# Designing a minibinder against an Actinomycetes short-chain dehydrogenase

This site on a short-chain dehydrogenase from Actinomycetes mixes exposed hydrophobic side chains with arginines and lysine. A binder has to cover the greasy patches while offering polar partners to the charges beside them. All structures and effects on binding described here are computed rather than measured.

Target sequence: MEPRTIVITGASSGIGEAAARTLAQTGDTIVVVGRSEQRTRAVAEDIGADYFLADFTRLDEVRELALALRIKYPRIDVLANNAGGIMGRRELTPDGFEKTLQVNHLAPFLLTRLLHDVLVASQARIINTSSVAHRLFGRLDIDDLDAAGKYSANRAYGNAKLANILFTKELHRRFAGTGLTTAAFHPGGVATNFSAGSTSFMRFAYGSSGARSYMLTPAQGAQTLVWLAIGEPGLDWESGGYFAKRKPARASRQANDVELARELWLRSEQMLAHWLPDPSSTGE

Starting binder: MAFYIIERDGKYYLADDDSTFTIEDLLRAFGLNLSLEELRRLVEERLRENGNEENEDGNPITEEELLQYMFFYLLDLFDRRKERRER

Backbone model:
């Protein structure tokens, strides 16, 4: 069998690292993307993968990543959009967007869109990491995506993880006829990220570290991502779906709102117009 | 920074690499005038509002799932309260 090319963002730690390590055993070309050179290079060297660096708070770096991937890899069989996390208090990036929204949604949206023709030509699967947090905190307001009105770190995170599901479903709706397949998933109770701002008080209140974890290990949490990456769309899982524990999972009400998914797509394109190719200048 | 929900001797804790806390510990430490049962009801109502009365399999929400949501909600209440006090 010809080796595939598998790109994983957020692969320097946690679920992404665990998935990269497992997938490296298949003989495919693994490409790990991270923000920290030290951690990203360490993972890549350990498993024989290629690596790239990108800070998703800087959309020009997402464009540079897309270009570098396009130049080096004539095909990309799997794009796993896994980078993300809770970014804390409301902060605008240098690009002018709310940081959690940008890192978790706008950056992977842009990366995927900039690689669109390579992904279509490859009949790729696009896998987007969501979270159980979307069920509790996701209440997307299409008229205030940057959360300028009311903000909490967990609502911003929940909205971004809901956006990952909406993006997955809209990609499927728009492009399934091209051979692209899409999936969203959550890793379970593993690597649940909370606001960094709340940890200083807890460190003050507690000084010991002795509890054993009964939550999933990163390797266990990565099982659904690996299953989506290795499995056969249409046989093992259906494109446009949301998954957990290697099976279909129910998402929140808004995740199934077709018009919201369409509106989010169009609004995301408007927000990213500066970084997306100009259709009139390229496509005559 | 990552936090985990862990179970030890039938009790659930919020943990990171250095620290662990029960929900009761956090309620006390955050100064929230909120009982464990009141926190549970708030979380159940939030899930109901979002169409999530059942879990992802279509079954009743498990205790482990509910406790995970309760930790998320509690940390959100703390972050919002901290932001109001900081100016």
């Amino acid at each position: 069998m010809e080796p595939r090319t598998i790109v994983i963002t957020g692969a320097s730690s946690g679920i992404g690292e665990a998935a990269a390590r497992t997938l490296a055993q298949t003989g495919d070309t693994i490409v790990v993307v991270g923000r920290s050179e030290q951690r990203t290079r360490a993972v890549a060297e350990d498993i024989g993968a290629d690596y790239f660096l990108a800070d998703f708070t800087r959309l020009d770096e997402v464009r540079e990543l897309a270009l570098a991937l396009r130049i080096k890899y004539p095909r990309i069989d799997v794009l796993a959009n896994n980078a993300g996390g809770i970014m804390g208090r409301r902060e605008l990036t240098p690009d002018g967007f709310e940081k959690t929204l940008q890192v978790n949604h706008l950056a992977p949206f842009l990366l995927t869109r900039l690689l669109h023709d390579v992904l279509v030509a490859s009949q790729a699967r696009i896998i987007n990491t969501s979270s159980v947090a979307h069920r509790l905190f996701g209440r997307l307001d299409i008229d205030d995506l940057d959360a300028a009105g009311k903000y909490s770190a967990n609502r911003a995170y929940g909205n971004a993880k809901l956006a990952n599901i909406l993006f997955t479903k809209e990609l499927h709706r728009r492009f399934a006829g091209t051979g692209l397949t899409t999936a969203a998933f959550h890793p379970g109770g593993v690597a649940t990220n909370f606001s960094a701002g709340s940890t200083s008080f807890m460190r003050f209140a507690y000084g010991s570290s002795g509890a054993r974890s009964y939550m999933l290990t990163p390797a266990q949490g990565a099982q659904t991502l690996v299953w989506l990456a290795i499995g056969e769309p249409g046989l093992d899982w259906e494109s446009g779906g949301y998954f957990a524990k290697r099976k279909p999972a129910r998402a929140s009400r808004q995740a199934n709102d077709v018009e919201l998914a369409r509106e989010l797509w169009l609004r995301s394109e408007q927000m990213l117009a500066h970084w997306l190719p100009d259709p009139s200048s390229t496509g005559e | 920074m990552a936090f985990y929900i862990i179970e030890r001797d039938g009790k659930y804790y919020l943990a990171d690499d250095d620290s662990t806390f029960t929900i009761e510990d956090l309620l006390r430490a955050f100064g929230l005038n909120l009982s464990l049962e009141e926190l549970r009801r708030l979380v159940e109502e939030r899930l109901r509002e979002n169409g999530n009365e059942e879990n992802e399999d279509g079954n009743p929400i498990t205790e482990e799932e509910l406790l995970q949501y309760m930790f998320f909600y509690l940390l959100d209440l703390f972050d919002r309260r901290k932001e109001r006090r900081e100016r």

Each step is compared with the working design, the best binder up to that point.

## Around target Arg135, Leu136 and Arg139

Step 1 changes binder Arg8 to Gln, Glu49 to Leu and Tyr69 to Met, and predicted binding is much weaker. Strand 1's Arg8 only grazes the target, but Glu49 in helix 2 forms a salt bridge with target Arg139, and Tyr69 in helix 3 hydrogen-bonds to target Arg135. The replacements cannot reproduce those two bonds, a plausible cost. The mutant has no reliable pose, and no single mutation can be blamed.

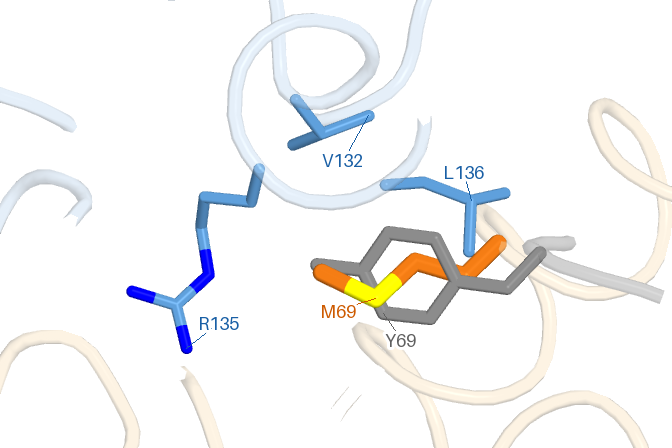
Tyr69 to Met, with the old side chain gray, the new one orange and target Val132, Arg135 and Leu136 blue. Here and below, any dashes link polar atoms that lie close in one sampled model; the description keeps to bonds found in a majority of the models.

Step 2, Arg46 to Leu in helix 2, gives a predicted loss. The arginine lies against target Leu136, perhaps using its long aliphatic stem. Leucine may lack the reach, though the mutant's placement is too uncertain to tell.

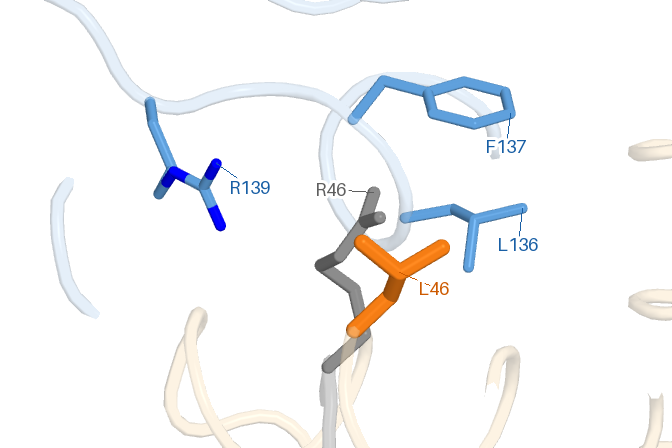
Arg46 to Leu beside target Leu136, Phe137 and Arg139.

In step 3, binder Leu47 becomes Val and predicted binding is weaker. Leu47 also rests on target Leu136. Shorter, β-branched valine could loosen that packing or destabilize the helix, but again no dependable pose emerges.

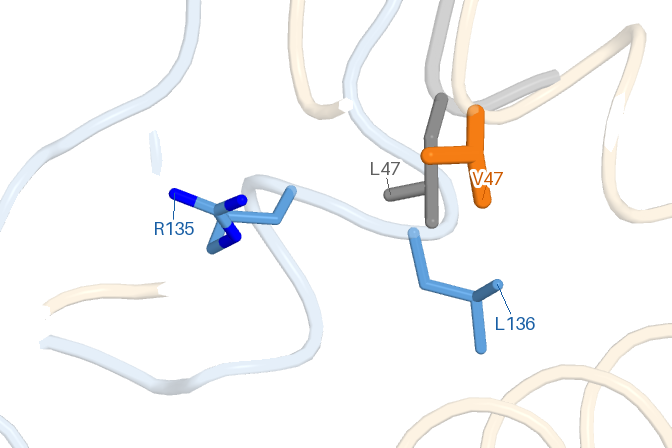
Leu47 to Val beside target Arg135 and Leu136.

Step 4 combines Phe3 to Tyr, Asp25 to Val and Glu49 to Arg, for a predicted loss. Strand 1's Phe3 sits on target Phe194, Thr199 and Met202, while Asp25 in helix 1 has no stable contact. Arginine at 49 would face the like charge of target Arg139. Repulsion is a reasonable suspect, unconfirmed because the mutations come together and the pose is unresolved.

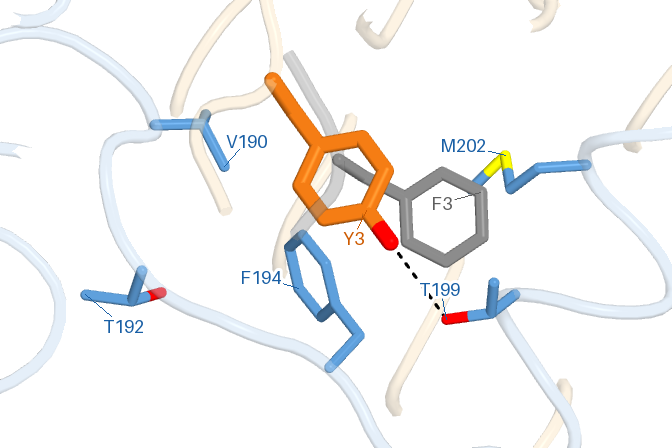
Phe3 to Tyr with target Val190, Thr192, Phe194, Thr199 and Met202.

## The loop after helix 2

Predicted binding after step 5, Gly51 to Ala, is weaker. This binder glycine only brushes target Arg253, and the mutant cannot be placed reliably, so contacts offer little explanation. The loop may need a backbone conformation that glycine adopts more easily.

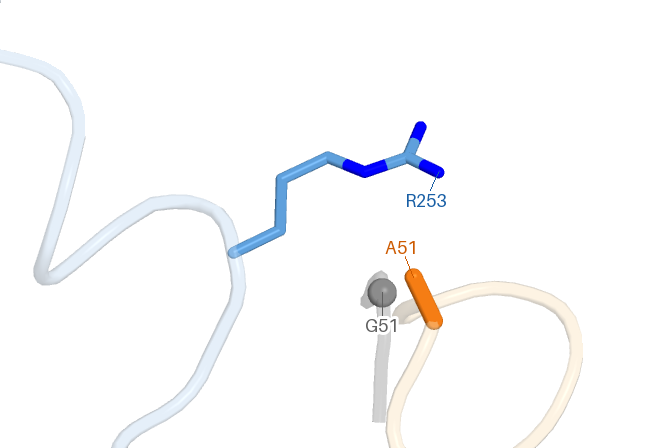
Gly51 to Ala near target Arg253.

Step 6 turns binder Asn52 to Ala and brings a predicted gain. Asparagine hydrogen-bonds to target Arg135, including its backbone, and touches target Ser252. Alanine still packs on Arg135 and bonds to it through the binder backbone, while binder Glu64 picks up target Tyr214. The amide appears dispensable, and a smaller residue may let the loop settle better. This mutant becomes the working design; the earlier mutations are all discarded.

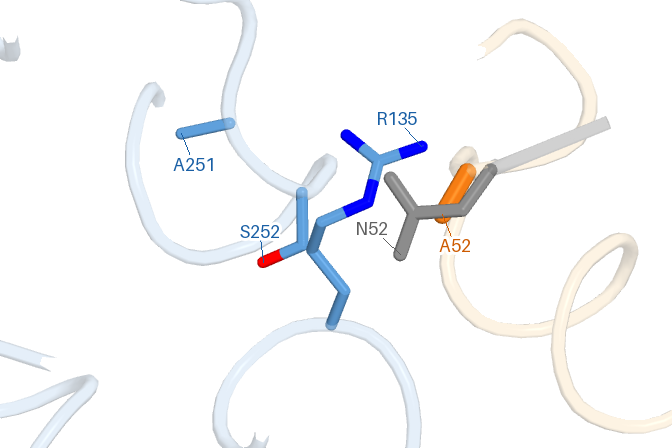
Asn52 to Ala with target Arg135, Ala251 and Ser252.

## Strand 1, helix 3 and the nearby loop

Step 7 changes Phe3 to Glu, Glu7 to Lys and Leu75 to Ser, and predicted binding is stronger. In the previous model, binder Phe3 and Glu7 only skim target Met215 and Tyr214, respectively. Now the binder shifts, Glu3 lies against Tyr214, and Lys7 has no lasting contact.

In helix 3, Leu75 packs on target Met202; serine keeps that contact, adds target Phe201 and hydrogen-bonds to target Asn154. A small polar residue may suit this boundary between greasy and polar surface. Other contacts rearrange too, so credit cannot be assigned, and all three mutations carry forward.

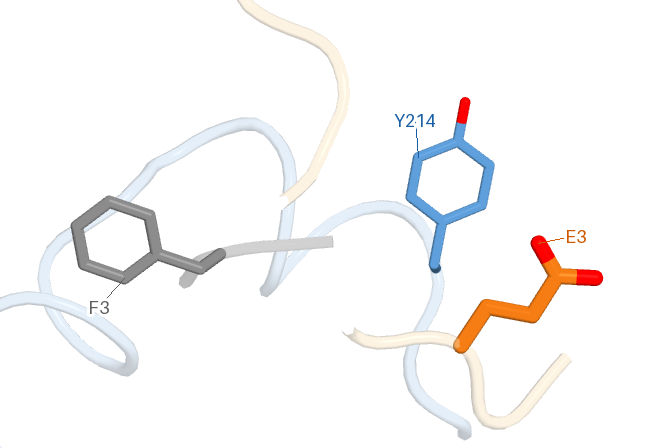
Phe3 to Glu near target Tyr214, with the old binder laid onto the new pose.

With step 8, Glu54 to Gln in the binder loop, predicted binding is essentially unchanged. The salt bridge to target Arg250 disappears, while the backbone hydrogen bond to target Arg135 survives. The charge seems to add little, perhaps because water competes for it. Glu54 stays.

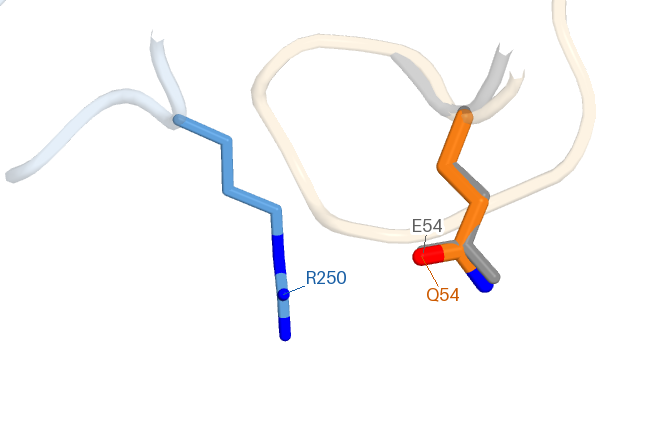
Glu54 to Gln beside target Arg250.

Step 9, Phe72 to Met in helix 3, yields a predicted gain. The ring contacts target Val132, Phe137 and Phe194; methionine trades Phe194 for Ala133 and Leu136. Its flexible chain probably fits this hydrophobic patch more closely. The binder shifts again, bringing its Ile5 onto target Tyr214 and its Phe30 onto target Phe201. Met72 joins the working design.

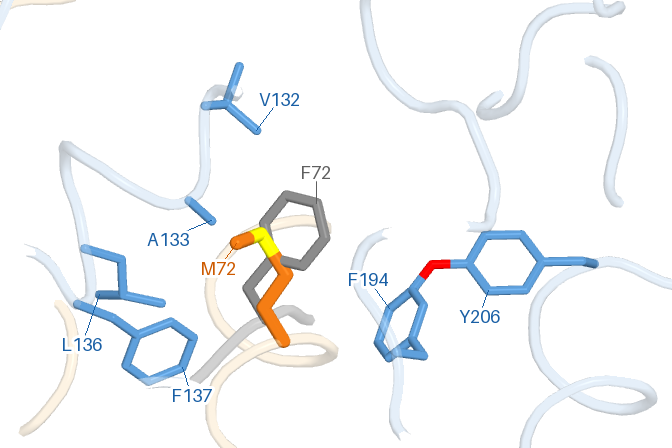
Phe72 to Met among target Val132, Ala133, Leu136, Phe137, Phe194 and Tyr206.

## Strand 1 and helix 1

Step 10 swaps binder Ile5 to Met, with no appreciable predicted change. Isoleucine's packing and backbone hydrogen bond with target Tyr214 vanish. New contacts, binder Tyr4 on target Tyr206 and binder Phe71 on target Met202, may compensate. Ile5 is retained.

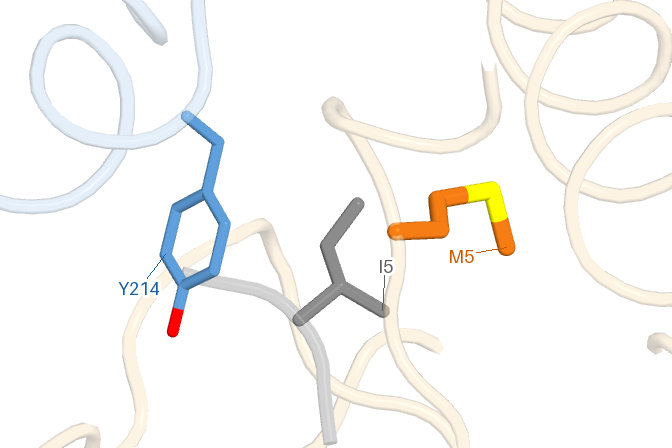
Ile5 to Met beside target Tyr214.

In step 11, Phe30 to Glu in helix 1 leaves predicted binding about level. The ring covers target Phe201 and Phe204, whereas glutamate finds no steady partner. That aromatic contact may be minor, or offset as binder Tyr69 gains packing on target Arg135 and binder Phe71 on target Met202. The mutation is not kept.

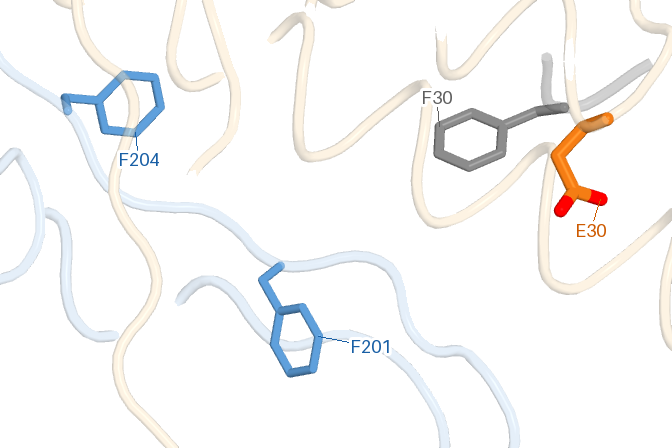
Phe30 to Glu beside target Phe201 and Phe204.

Step 12, binder Arg8 to Glu, makes little predicted difference. Neither residue holds a contact with the target, which probably explains why reversing the charge is tolerated. Arg8 remains.

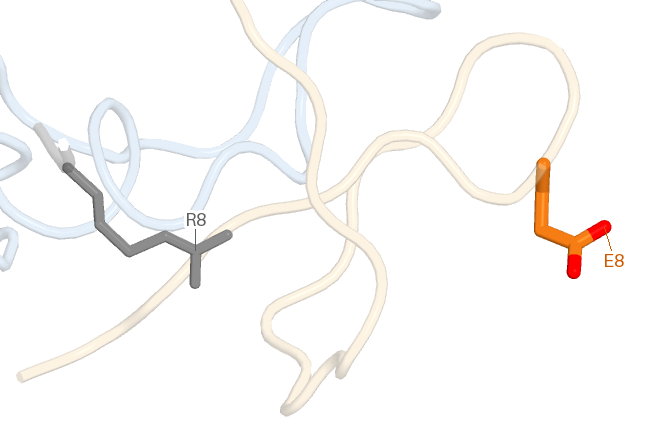
Arg8 to Glu, with the old binder laid onto the new pose and no target residue close enough to draw.

## The end of helix 3 and loop position 55

For step 13, binder Glu83 to Tyr, predicted binding holds steady. Both side chains merely graze target Arg89, so neither charge nor ring appears to be put to use. The working design keeps Glu83.

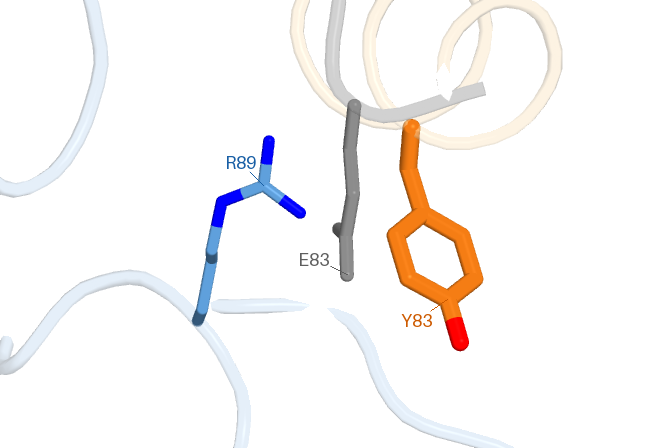
Glu83 to Tyr near target Arg89.

Step 14, binder Asn55 to Tyr, produces a large predicted loss. Asparagine lightly touches target Arg135 and Arg250, and tyrosine adds only a glancing contact with target His186. However, the binder moves: its Asp57 loses the salt bridge to target Lys247, and its Arg80 leaves target Ser152. The bulky ring may displace the loop, and it is dropped.

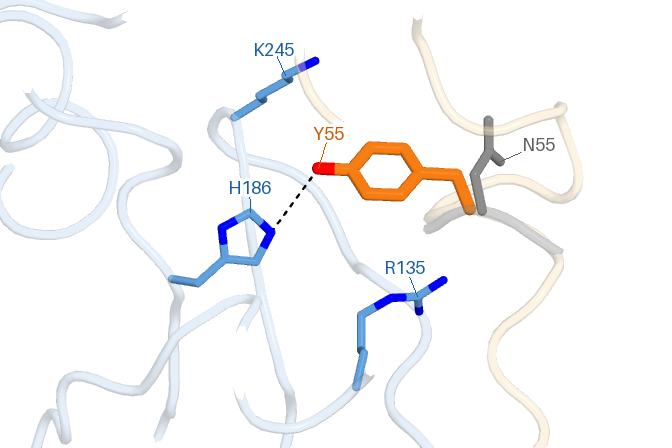
Asn55 to Tyr with target Arg135, His186 and Lys245.

## The interface as a whole

The best design is that of step 9, carrying Phe3 to Glu, Glu7 to Lys, Asn52 to Ala, Phe72 to Met and Leu75 to Ser. Its modelled interface is confident, and predicted binding is much stronger than at the start.

Final binder: MAEYIIKRDGKYYLADDDSTFTIEDLLRAFGLNLSLEELRRLVEERLRENGAEENEDGNPITEEELLQYMFMYLSDLFDRRKERRER

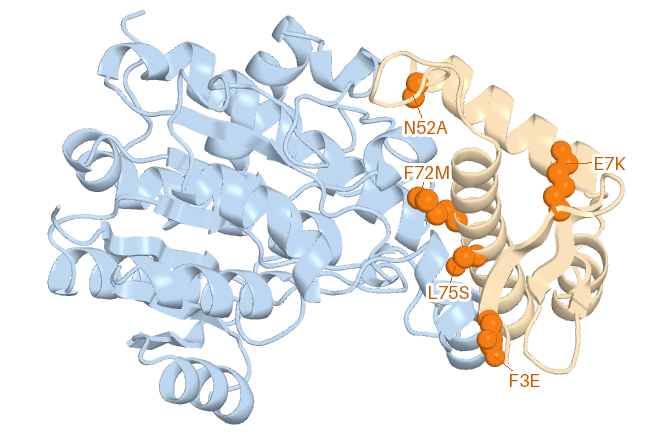
The final complex, with the target pale blue, the binder pale orange and side chains that differ from the start as orange spheres.

The predictions favor a binder centered on target Arg135 and Leu136. Binder Arg46 and Leu47 pack there and fare better than shorter replacements, while flexible, hydrophobic Met72 covers the adjoining patch. The loop does best with glycine at 51, small alanine at 52 and no bulky ring at 55.

Polar support comes from binder Asn50 bonding to the target backbone, Glu56 to target His186 and Asp57 to target Lys247. An acid at 49 facing target Arg139 and a tyrosine at 69 bonding to target Arg135 look worth keeping, though neither is tested alone. Glu3, which in the final model hydrogen-bonds to target Ser209, and Ser75 on target Phe201 are favored only as a set with Lys7.

Binder positions 5, 8, 30, 54 and 83 tolerate the single mutations tried there. The predictions mainly warn against trimming the side chains on target Leu136 or crowding the loop beside target Arg135.